# Nanobody replacements at a helical site of an ANTAR domain-containing protein

An arginine flanked by acidic and basic nanobody side chains marks this site on the ANTAR domain-containing protein from Rhodobacterales. The binder is a 120-residue nanobody (VHH), numbered sequentially rather than by an antibody scheme. All structures and outcomes come from prediction, and no binding was measured.

Target: MAKEEELIRLERELVDTRNAAVAMILGMAEGIVSSPAGREELASGFEAAAKDADQVTKRLATLVSLALRNGGRC

Starting binder: EVQLVESGGGLVQPGGSLRLSCAASGFTISTYDMAWFRQAPGKEREFVAESIAGGFTLYGASVVGRFTMSRDDSKNTVYLQMNSLRAEDTAVYYCAARSVLSPSDEYDYWGQGTLVTVSS

The two are predicted to dock like this:
């Protein structure tokens, strides 16, 4: 193995985990809101809640917020 | 060593279509979030679209429904198909790349841009 193979595997796992987390959050959001206005309010809430968070949390919040504004697609 | 090179810009009439390309070298796009931004003269850079590594594509509100972003892994290239173009789409379009390992607020690599002019 080369360290290169292990790094690639870890990157893929990180991508998969990040995407799964976003999808789970969006699934929960679909149960709470059903309108464009509700999705925008929730998107703004995620951004506000994450403004002082670490970079990983901020990135997740950004992705969730963008997805909510894109109609809640995952 | 690492490069993102945009191409396909030009002059197009309102209502027309244009396809931009961004060829990456020095890294493999498969685990990168790839994005398009644009900047019109005198305006702030605006998010256009992002293709999430291993996932879906997200669009800015001003372009949703009109633009489609895609990847071609065999060519290490991303595309932006722009339809129903309007004068307000006139801008320099930039390709950007972010590793899943990068800080969340920054893109690691940027291209030099390609100019799109929408004018009758």
């Amino acid at each position: 193995m080369a360290k290169e193979e292990e790094l690639i595997r870890l990157e893929r796992e990180l991508v998969d985990t990040r995407n799964a987390a976003v999808a789970m959050i969006l699934g929960m959001a679909e149960g709470i809101v059903s309108s464009p206005a509700g999705r925008e309010e929730l998107a703004s809430g995620f951004e506000a809640a994450a403004k002082d968070a670490d970079q990983v949390t901020k990135r997740l919040a950004t992705l969730v917020s963008l997805a909510l504004r894109n109609g809640g697609r995952c | 060593e690492v490069q993102l090179v945009e191409s396909g810009g030009g002059l197009v009439q309102p209502g027309g279509s244009l396809r931009l390309s961004c060829a990456a070298s020095g890294f493999t796009i498969s685990t990168y979030d790839m994005a398009w931004f644009r900047q019109a003269p005198g305006k702030e850079r605006e998010f256009v679209a992002e293709s999430i590594a291993g996932g879906f594509t997200l669009y800015g509100a001003s372009v949703v429904g009109r633009f489609t972003m895609s990847r071609d892994d065999s060519k290490n290239t991303v595309y932006l198909q722009m339809n129903s173009l309007r004068a307000e789409d006139t801008a320099v379009y930039y390709c950007a790349a972010r590793s899943v390992l990068s800080p969340s607020d920054e893109y690691d690599y940027w291209g030099q841009g390609t100019l799109v002019t929408v004018s009758s």

That arginine, target Arg59, forms salt bridges with binder Asp33 and Glu50 and lies against binder Arg98. On one side, CDR1 and CDR3 meet target Glu11, Leu14 and Val15. On the other, CDR2 covers target Leu63 through Cys74. Each step alters the parent, meaning the best design so far.

## A53Q/Y59T

In CDR2, binder Ala53 packs against target Val15 and makes a backbone hydrogen bond to Asn19, while binder Tyr59 makes one to target Asn70. Were the binder to take on A53Q/Y59T, the predicted result would be a large loss of binding. The variant has no reliable placement. Glutamine may be too long for the space beside Val15, although either replacement could be responsible.

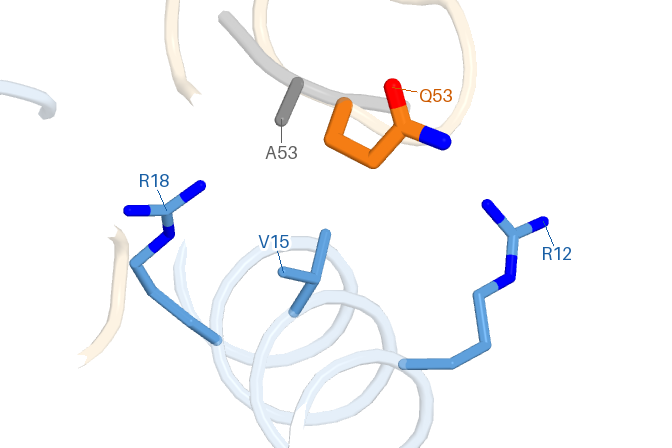
A53Q near target Arg12, Val15 and Arg18, with the old side chain gray, the new one orange and target residues blue. In every panel, a dashed line is a polar contact in that particular model; only those that persist from model to model count as bonds in the text.

## L58Y

Binder Leu58, in CDR2, rests on target Leu66, Ala67 and Asn70. Against the parent, L58Y likely wins on predicted binding, and it is carried forward. Tyrosine keeps that packing and adds a hydrogen bond to the backbone of target Arg73. Binder Phe56 also reaches Arg73, and binder Asp105 engages target Arg59 and Thr62. The ring probably covers the helix surface while its hydroxyl reaches the adjoining loop.

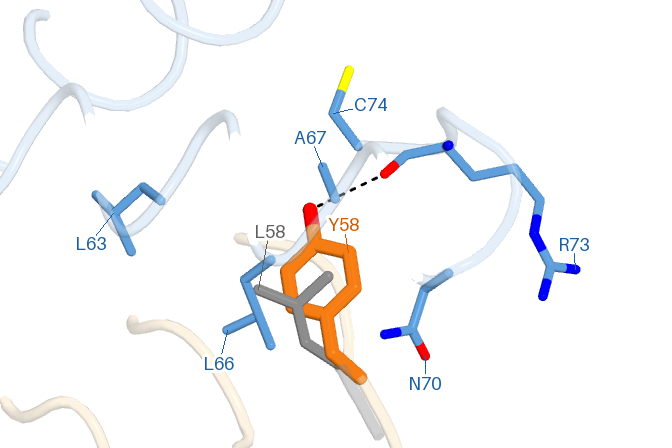
L58Y with target Leu66, Ala67, Asn70 and Arg73.

## F56L/Y58N

Binder Phe56 lies against target Arg73 and Cys74, and binder Tyr58 spans target Leu66 to Arg73. Looking at F56L/Y58N, the predicted binding verdict is unfavorable. Leu56 shifts onto target Ala67, Asn70 and Cys74, while Asn58 retains only Leu66. Binder Phe47 and Tyr59 also lose their target contacts, suggesting that this edge loosens with the smaller side chains.

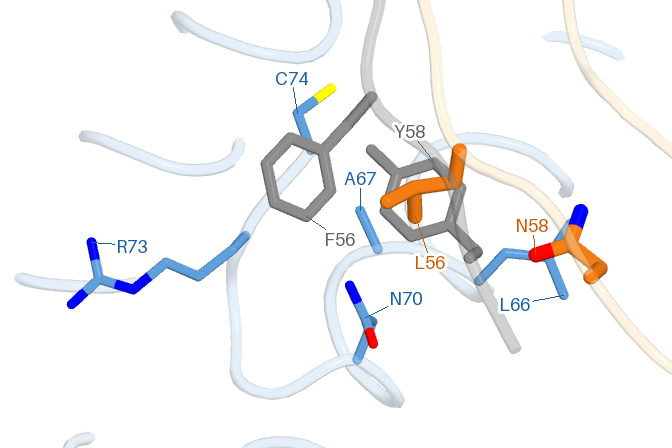
F56L/Y58N with target Leu66, Ala67, Asn70, Arg73 and Cys74.

## Y58N

Binder Tyr58, which covers target Leu66, Ala67 and Asn70 and bonds to Arg73, is now replaced alone. For Y58N, predicted binding to the target is lower. Asparagine only grazes Leu66, and binder Glu50 loses its salt bridge to target Arg59. This replacement is enough to cause a decline, probably because a short amide cannot cover the largely nonpolar patch.

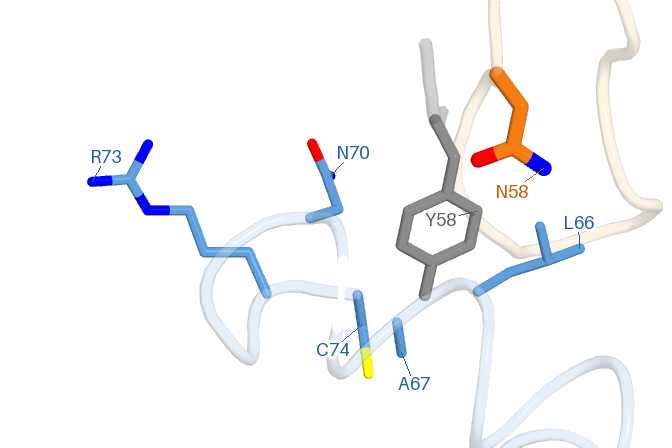
Y58N with target Leu66, Ala67, Asn70 and Arg73.

## V100P/D105Y

In CDR3, binder Val100 contacts target Glu11, Leu14 and Val15, while binder Asp105 pairs with target Arg59 and hydrogen-bonds to Thr62. Adopting V100P/D105Y is expected to bring a large loss of binding. Pro100 misses Leu14, Tyr105 merely leans on Arg59, and binder Asp33 loses its bridge to that arginine. Proline's rigidity or tyrosine's bulk may distort the loop.

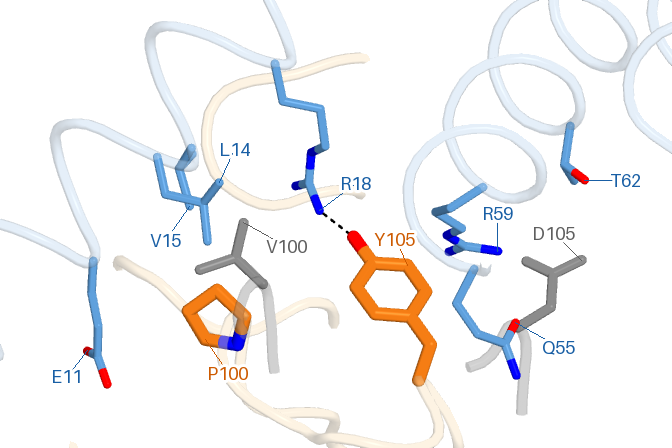
V100P/D105Y with target Leu14, Val15, Arg59 and Thr62.

## D33W/F56M

Binder Asp33, in CDR1, bridges target Arg18 and Arg59, and binder Phe56 touches target Arg73 and Cys74. Against the parent, D33W/F56M likely loses heavily on predicted binding. No dependable complex emerges. A bulky, neutral indole in place of a carboxylate between two arginines is a plausible cause, but the methionine's share is unknown.

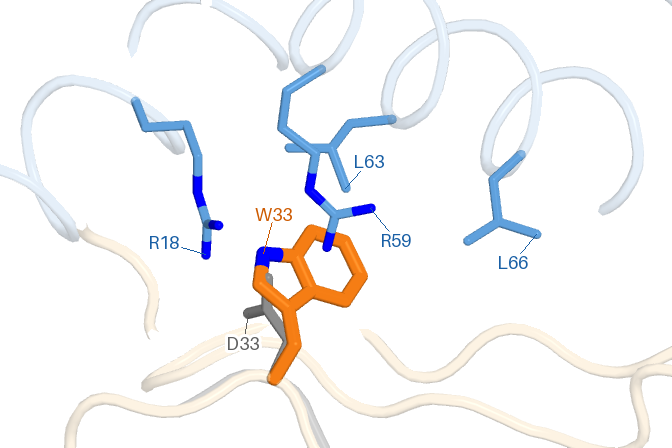
D33W, with the variant laid onto the earlier design's pose, near target Arg18, Arg59, Leu63 and Leu66.

## A53S/G54S

Binder Ala53 and Gly54 form the part of CDR2 that meets target Val15 and Asn19. Looking at A53S/G54S, the computed binding verdict is strongly unfavorable. The binder's position becomes uncertain. Serine may suit Val15 less well than alanine does, or the turn may need backbone angles that favor glycine.

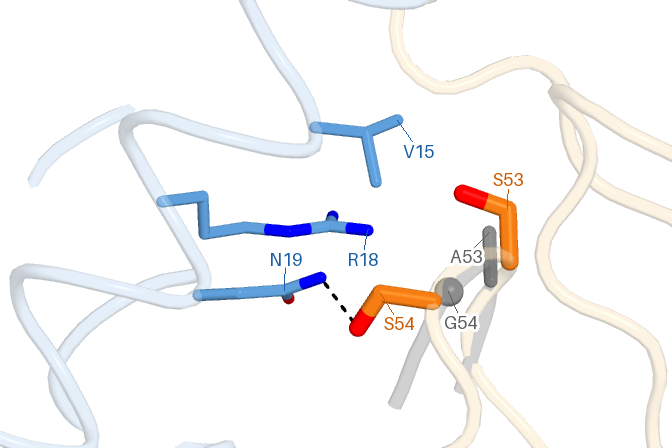
A53S/G54S with target Val15, Arg18 and Asn19.

## F56V/T57S

Binder Phe56 packs against target Arg73 and Cys74, while its neighbor Thr57 has no persistent target contact. For F56V/T57S, predicted binding is higher, and the pair joins L58Y in the parent. Val56 keeps only Cys74, and Ser57 likewise makes no lasting contact. The contacts do not explain the gain, and neither replacement can be credited alone.

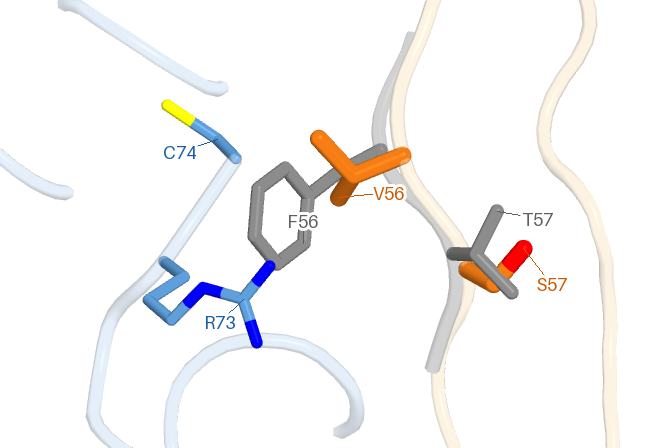
F56V/T57S with target Arg73 and Cys74.

## Y58N/V100L

Binder Tyr58 covers the target around Leu66 and Asn70, while binder Val100 sits on target Glu11, Leu14 and Val15. Were the binder to take on Y58N/V100L, the modelled result would be a severe loss of binding. No settled binding mode is found. Y58N was already detrimental in an earlier parent, and the longer leucine may add crowding on the opposite side.

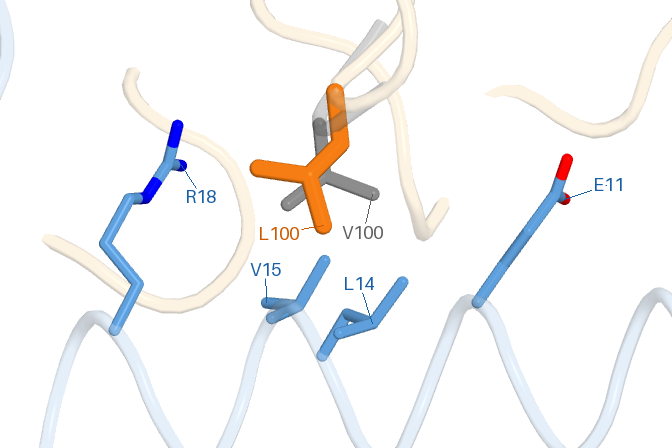
V100L with target Glu11, Leu14, Val15 and Arg18.

## D33N/E50L

Binder Asp33 and Glu50 both form salt bridges with target Arg59, and Asp33 also pairs with target Arg18. Against the parent, D33N/E50L likely loses by a wide margin on predicted binding. The variant cannot be placed with confidence. Asparagine preserves aspartate's size and leucine roughly matches glutamate's, so the loss of negative charge is the likely cause, though the two positions are not separated.

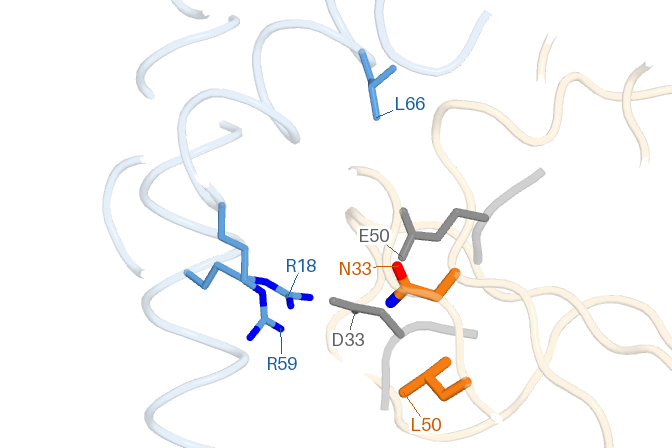
D33N/E50L with target Arg18, Arg59 and Leu66.

## V56I/Y58W

Binder Val56 touches target Cys74, and binder Tyr58 reaches from target Leu66 to the Arg73 backbone. Looking at V56I/Y58W, the predicted binding verdict is sharply unfavorable. Ile56 spreads onto target Leu66 and Asn70, while Trp58 keeps only Leu66. Binder Phe47 and Tyr59 lose their contacts as well. Enlarging both side chains may push this edge out of register.

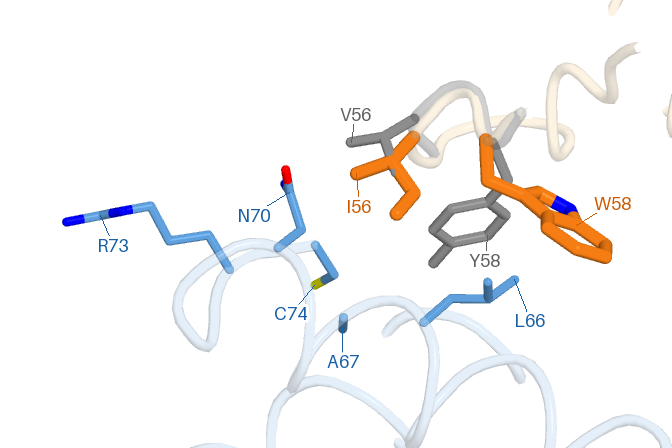
V56I/Y58W, with the old binder laid onto the new pose, near target Leu66, Asn70, Arg73 and Cys74.

## P103T

Binder Pro103, in CDR3, only brushes target Gln55 and Val56. For P103T, predicted binding is about steady, and the parent is retained. Threonine makes just a glancing contact with Gln55, consistent with a peripheral position. The hydrogen bonds from binder Tyr58 and Tyr59 and the packing of Phe47 disappear without an evident penalty, so their loss need not always be costly.

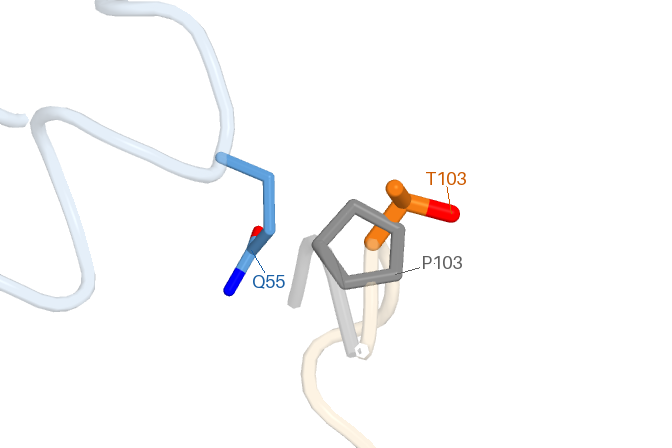
P103T beside target Gln55.

## L101H/D105Y

Binder Leu101 packs against target Glu11, while binder Asp105 engages target Arg59 and Thr62. Taking on L101H/D105Y is predicted to cause a large loss of binding. His101 adds a hydrogen bond to Glu11, but Tyr105 replaces polar interactions with simple packing, and binder Ser104 leaves target Gln55. Both variants containing Tyr105 fare badly, which suggests a poorly accommodated ring without isolating its effect.

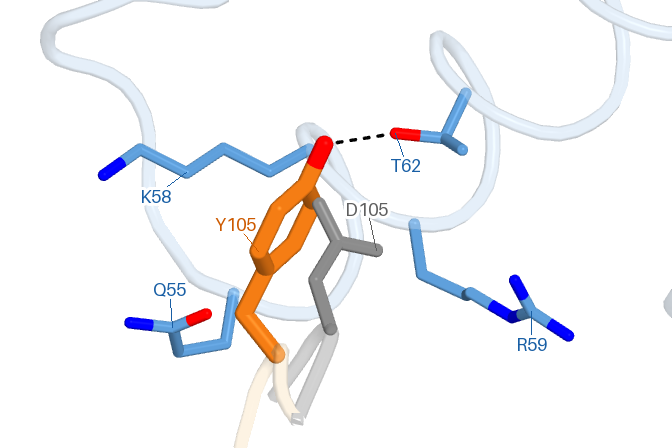
D105Y with target Gln55, Lys58, Arg59 and Thr62.

## T31K

Binder Thr31, in CDR1, hydrogen-bonds to target Glu11 and packs against Glu11, Arg12 and Val15. Against the parent, T31K likely loses on predicted binding. Lysine forms a salt bridge with Glu11 but gives up Arg12 and Val15, and binder Val100 slips off target Glu11 and Leu14. The new charge pair apparently fails to repay the close fit of the short, branched threonine.

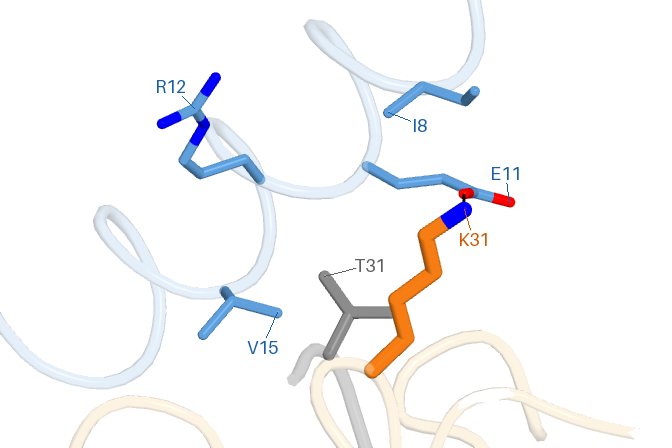
T31K with target Glu11, Arg12 and Val15.

## R98L/Y107F

In CDR3, binder Arg98 lies against target Arg59, with its positive charge near both that residue and target Arg18. Binder Tyr107 has no consistent target contact. Looking at R98L/Y107F, the predicted binding verdict is favorable, and both replacements enter the parent.

Leu98 preserves the packing on Arg59 without the like charge, and Phe107 stays off the interface. The loop also shifts: binder Pro103 settles on target Val56 and Arg59, and binder Asp105 pairs with target Lys58 and loses its bond to Thr62. Relief of repulsion is the likeliest explanation, although a contribution from Phe107 cannot be excluded.

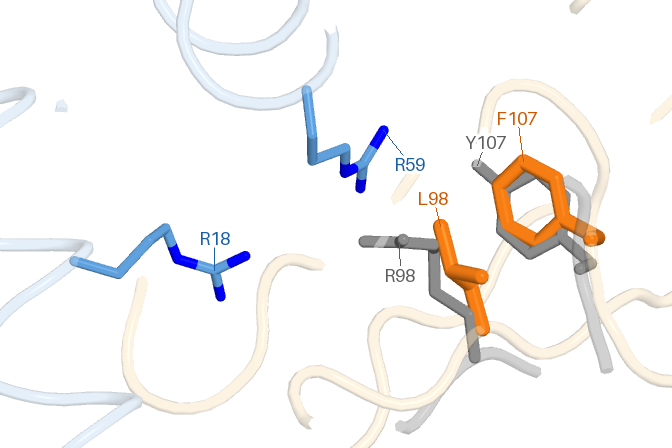
R98L/Y107F with target Arg18 and Arg59.

## D105G

Binder Asp105 now forms a salt bridge with target Lys58. For D105G, computed binding is essentially steady, so the parent keeps aspartate. Glycine makes a backbone hydrogen bond to target Gln55. Binder Gly54, Val100 and Leu101 gain contacts, while Thr31 and Ala53 lose some. The salt bridge appears dispensable here, hinting that any earlier penalty from Tyr105 owes more to bulk than to lost charge.

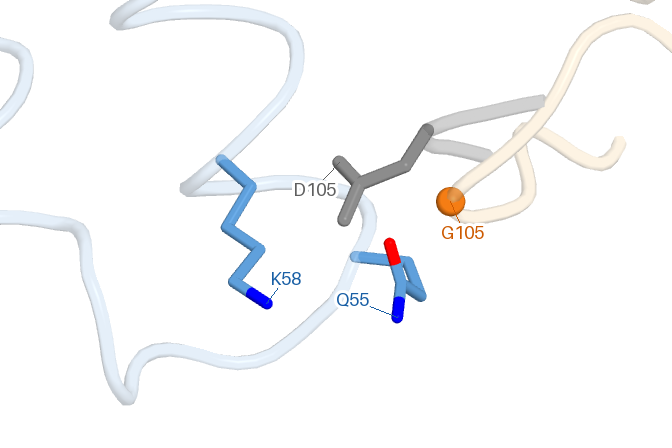
D105G with target Gln55 and Lys58.

## I52S/A53V

Binder Ile52 lightly touches target Arg18, Asn19, Arg59 and Leu63, while binder Ala53 contacts target Val15 and Asn19. Were the binder to take on I52S/A53V, the predicted result would be a large loss of binding. Ser52 only skims Arg18 and Leu63. Val53 keeps Val15 but loses the backbone bond to Asn19, and binder Thr31 loses its bond to target Glu11. Branching at 53 may lift the turn away, or serine may leave a gap at 52.

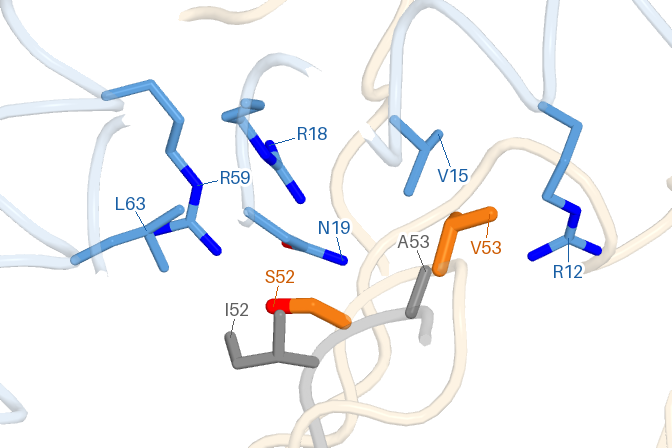
I52S/A53V with target Val15, Arg18, Asn19 and Leu63.

## Y58H/L101W

Binder Tyr58 packs on target Leu66, Ala67, Asn70 and Arg73 and bonds to the Arg73 backbone, while binder Leu101 touches target Glu11. Against the parent, Y58H/L101W likely loses on predicted binding. His58 retains the helix contacts but no longer reaches Arg73. Trp101 extends over target Leu10 and Leu14 and hydrogen-bonds to Glu11. The shorter ring at 58 may cost more than the indole supplies, or the indole may itself be a burden.

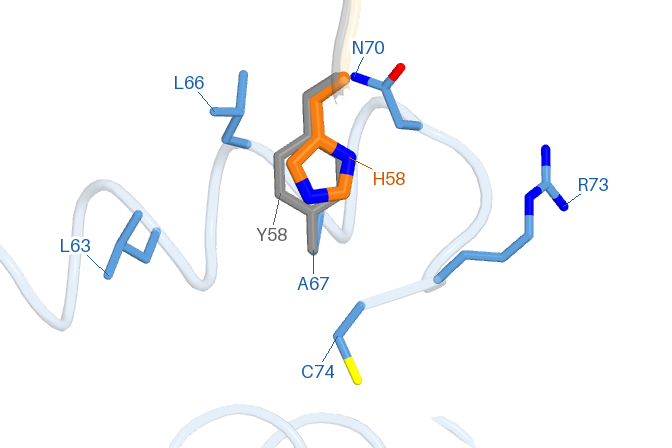
Y58H with target Leu66, Ala67, Asn70 and Arg73.

## The resulting design

The best design carries F56V/T57S/L58Y/R98L/Y107F. Its predicted binding is far better than that of the starting nanobody, and its interface is modelled with confidence. In this complex, binder Ser57 also makes a backbone hydrogen bond to target Arg73.

Final binder: EVQLVESGGGLVQPGGSLRLSCAASGFTISTYDMAWFRQAPGKEREFVAESIAGGVSYYGASVVGRFTMSRDDSKNTVYLQMNSLRAEDTAVYYCAALSVLSPSDEFDYWGQGTLVTVSS

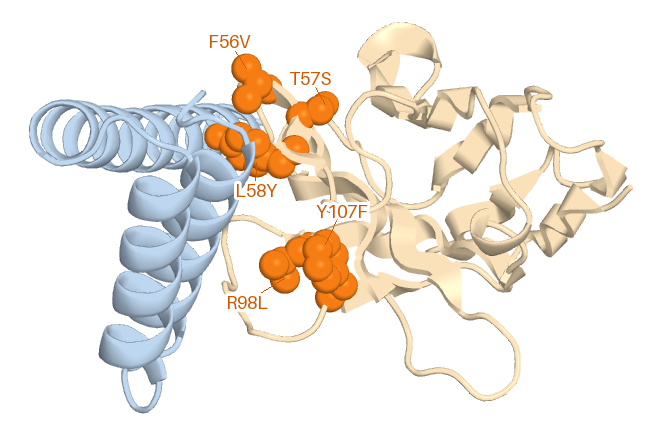
The whole final complex, with the target pale blue, the binder pale orange and side chains that differ from the start as orange spheres.

## What the target wants from a binder

The predictions favor acidic side chains at binder positions 33 and 50, facing target Arg18 and Arg59, with neutral leucine rather than arginine beside them at 98. They favor tyrosine at binder position 58, long enough to cover target Leu66, Ala67 and Asn70 and reach Arg73. Valine and serine at binder positions 56 and 57 are favored as a pair.

Along target Glu11 to Asn19, the preference is for compact binder residues: Thr31, Ala53, Gly54 and Val100. Only the evidence for Thr31 comes from a single replacement. Binder positions 103 and 105 appear more permissive, accepting threonine and glycine respectively.

The predictions argue against neutralizing the binder's acidic pair, enlarging its 53–54 turn, or placing asparagine at 58 or lysine at 31. Tryptophan at 33 or 58 and tyrosine at 105 occur only in poorly faring combinations. A new salt bridge or hydrogen bond does not by itself ensure better predicted binding, particularly when neighboring packing is lost.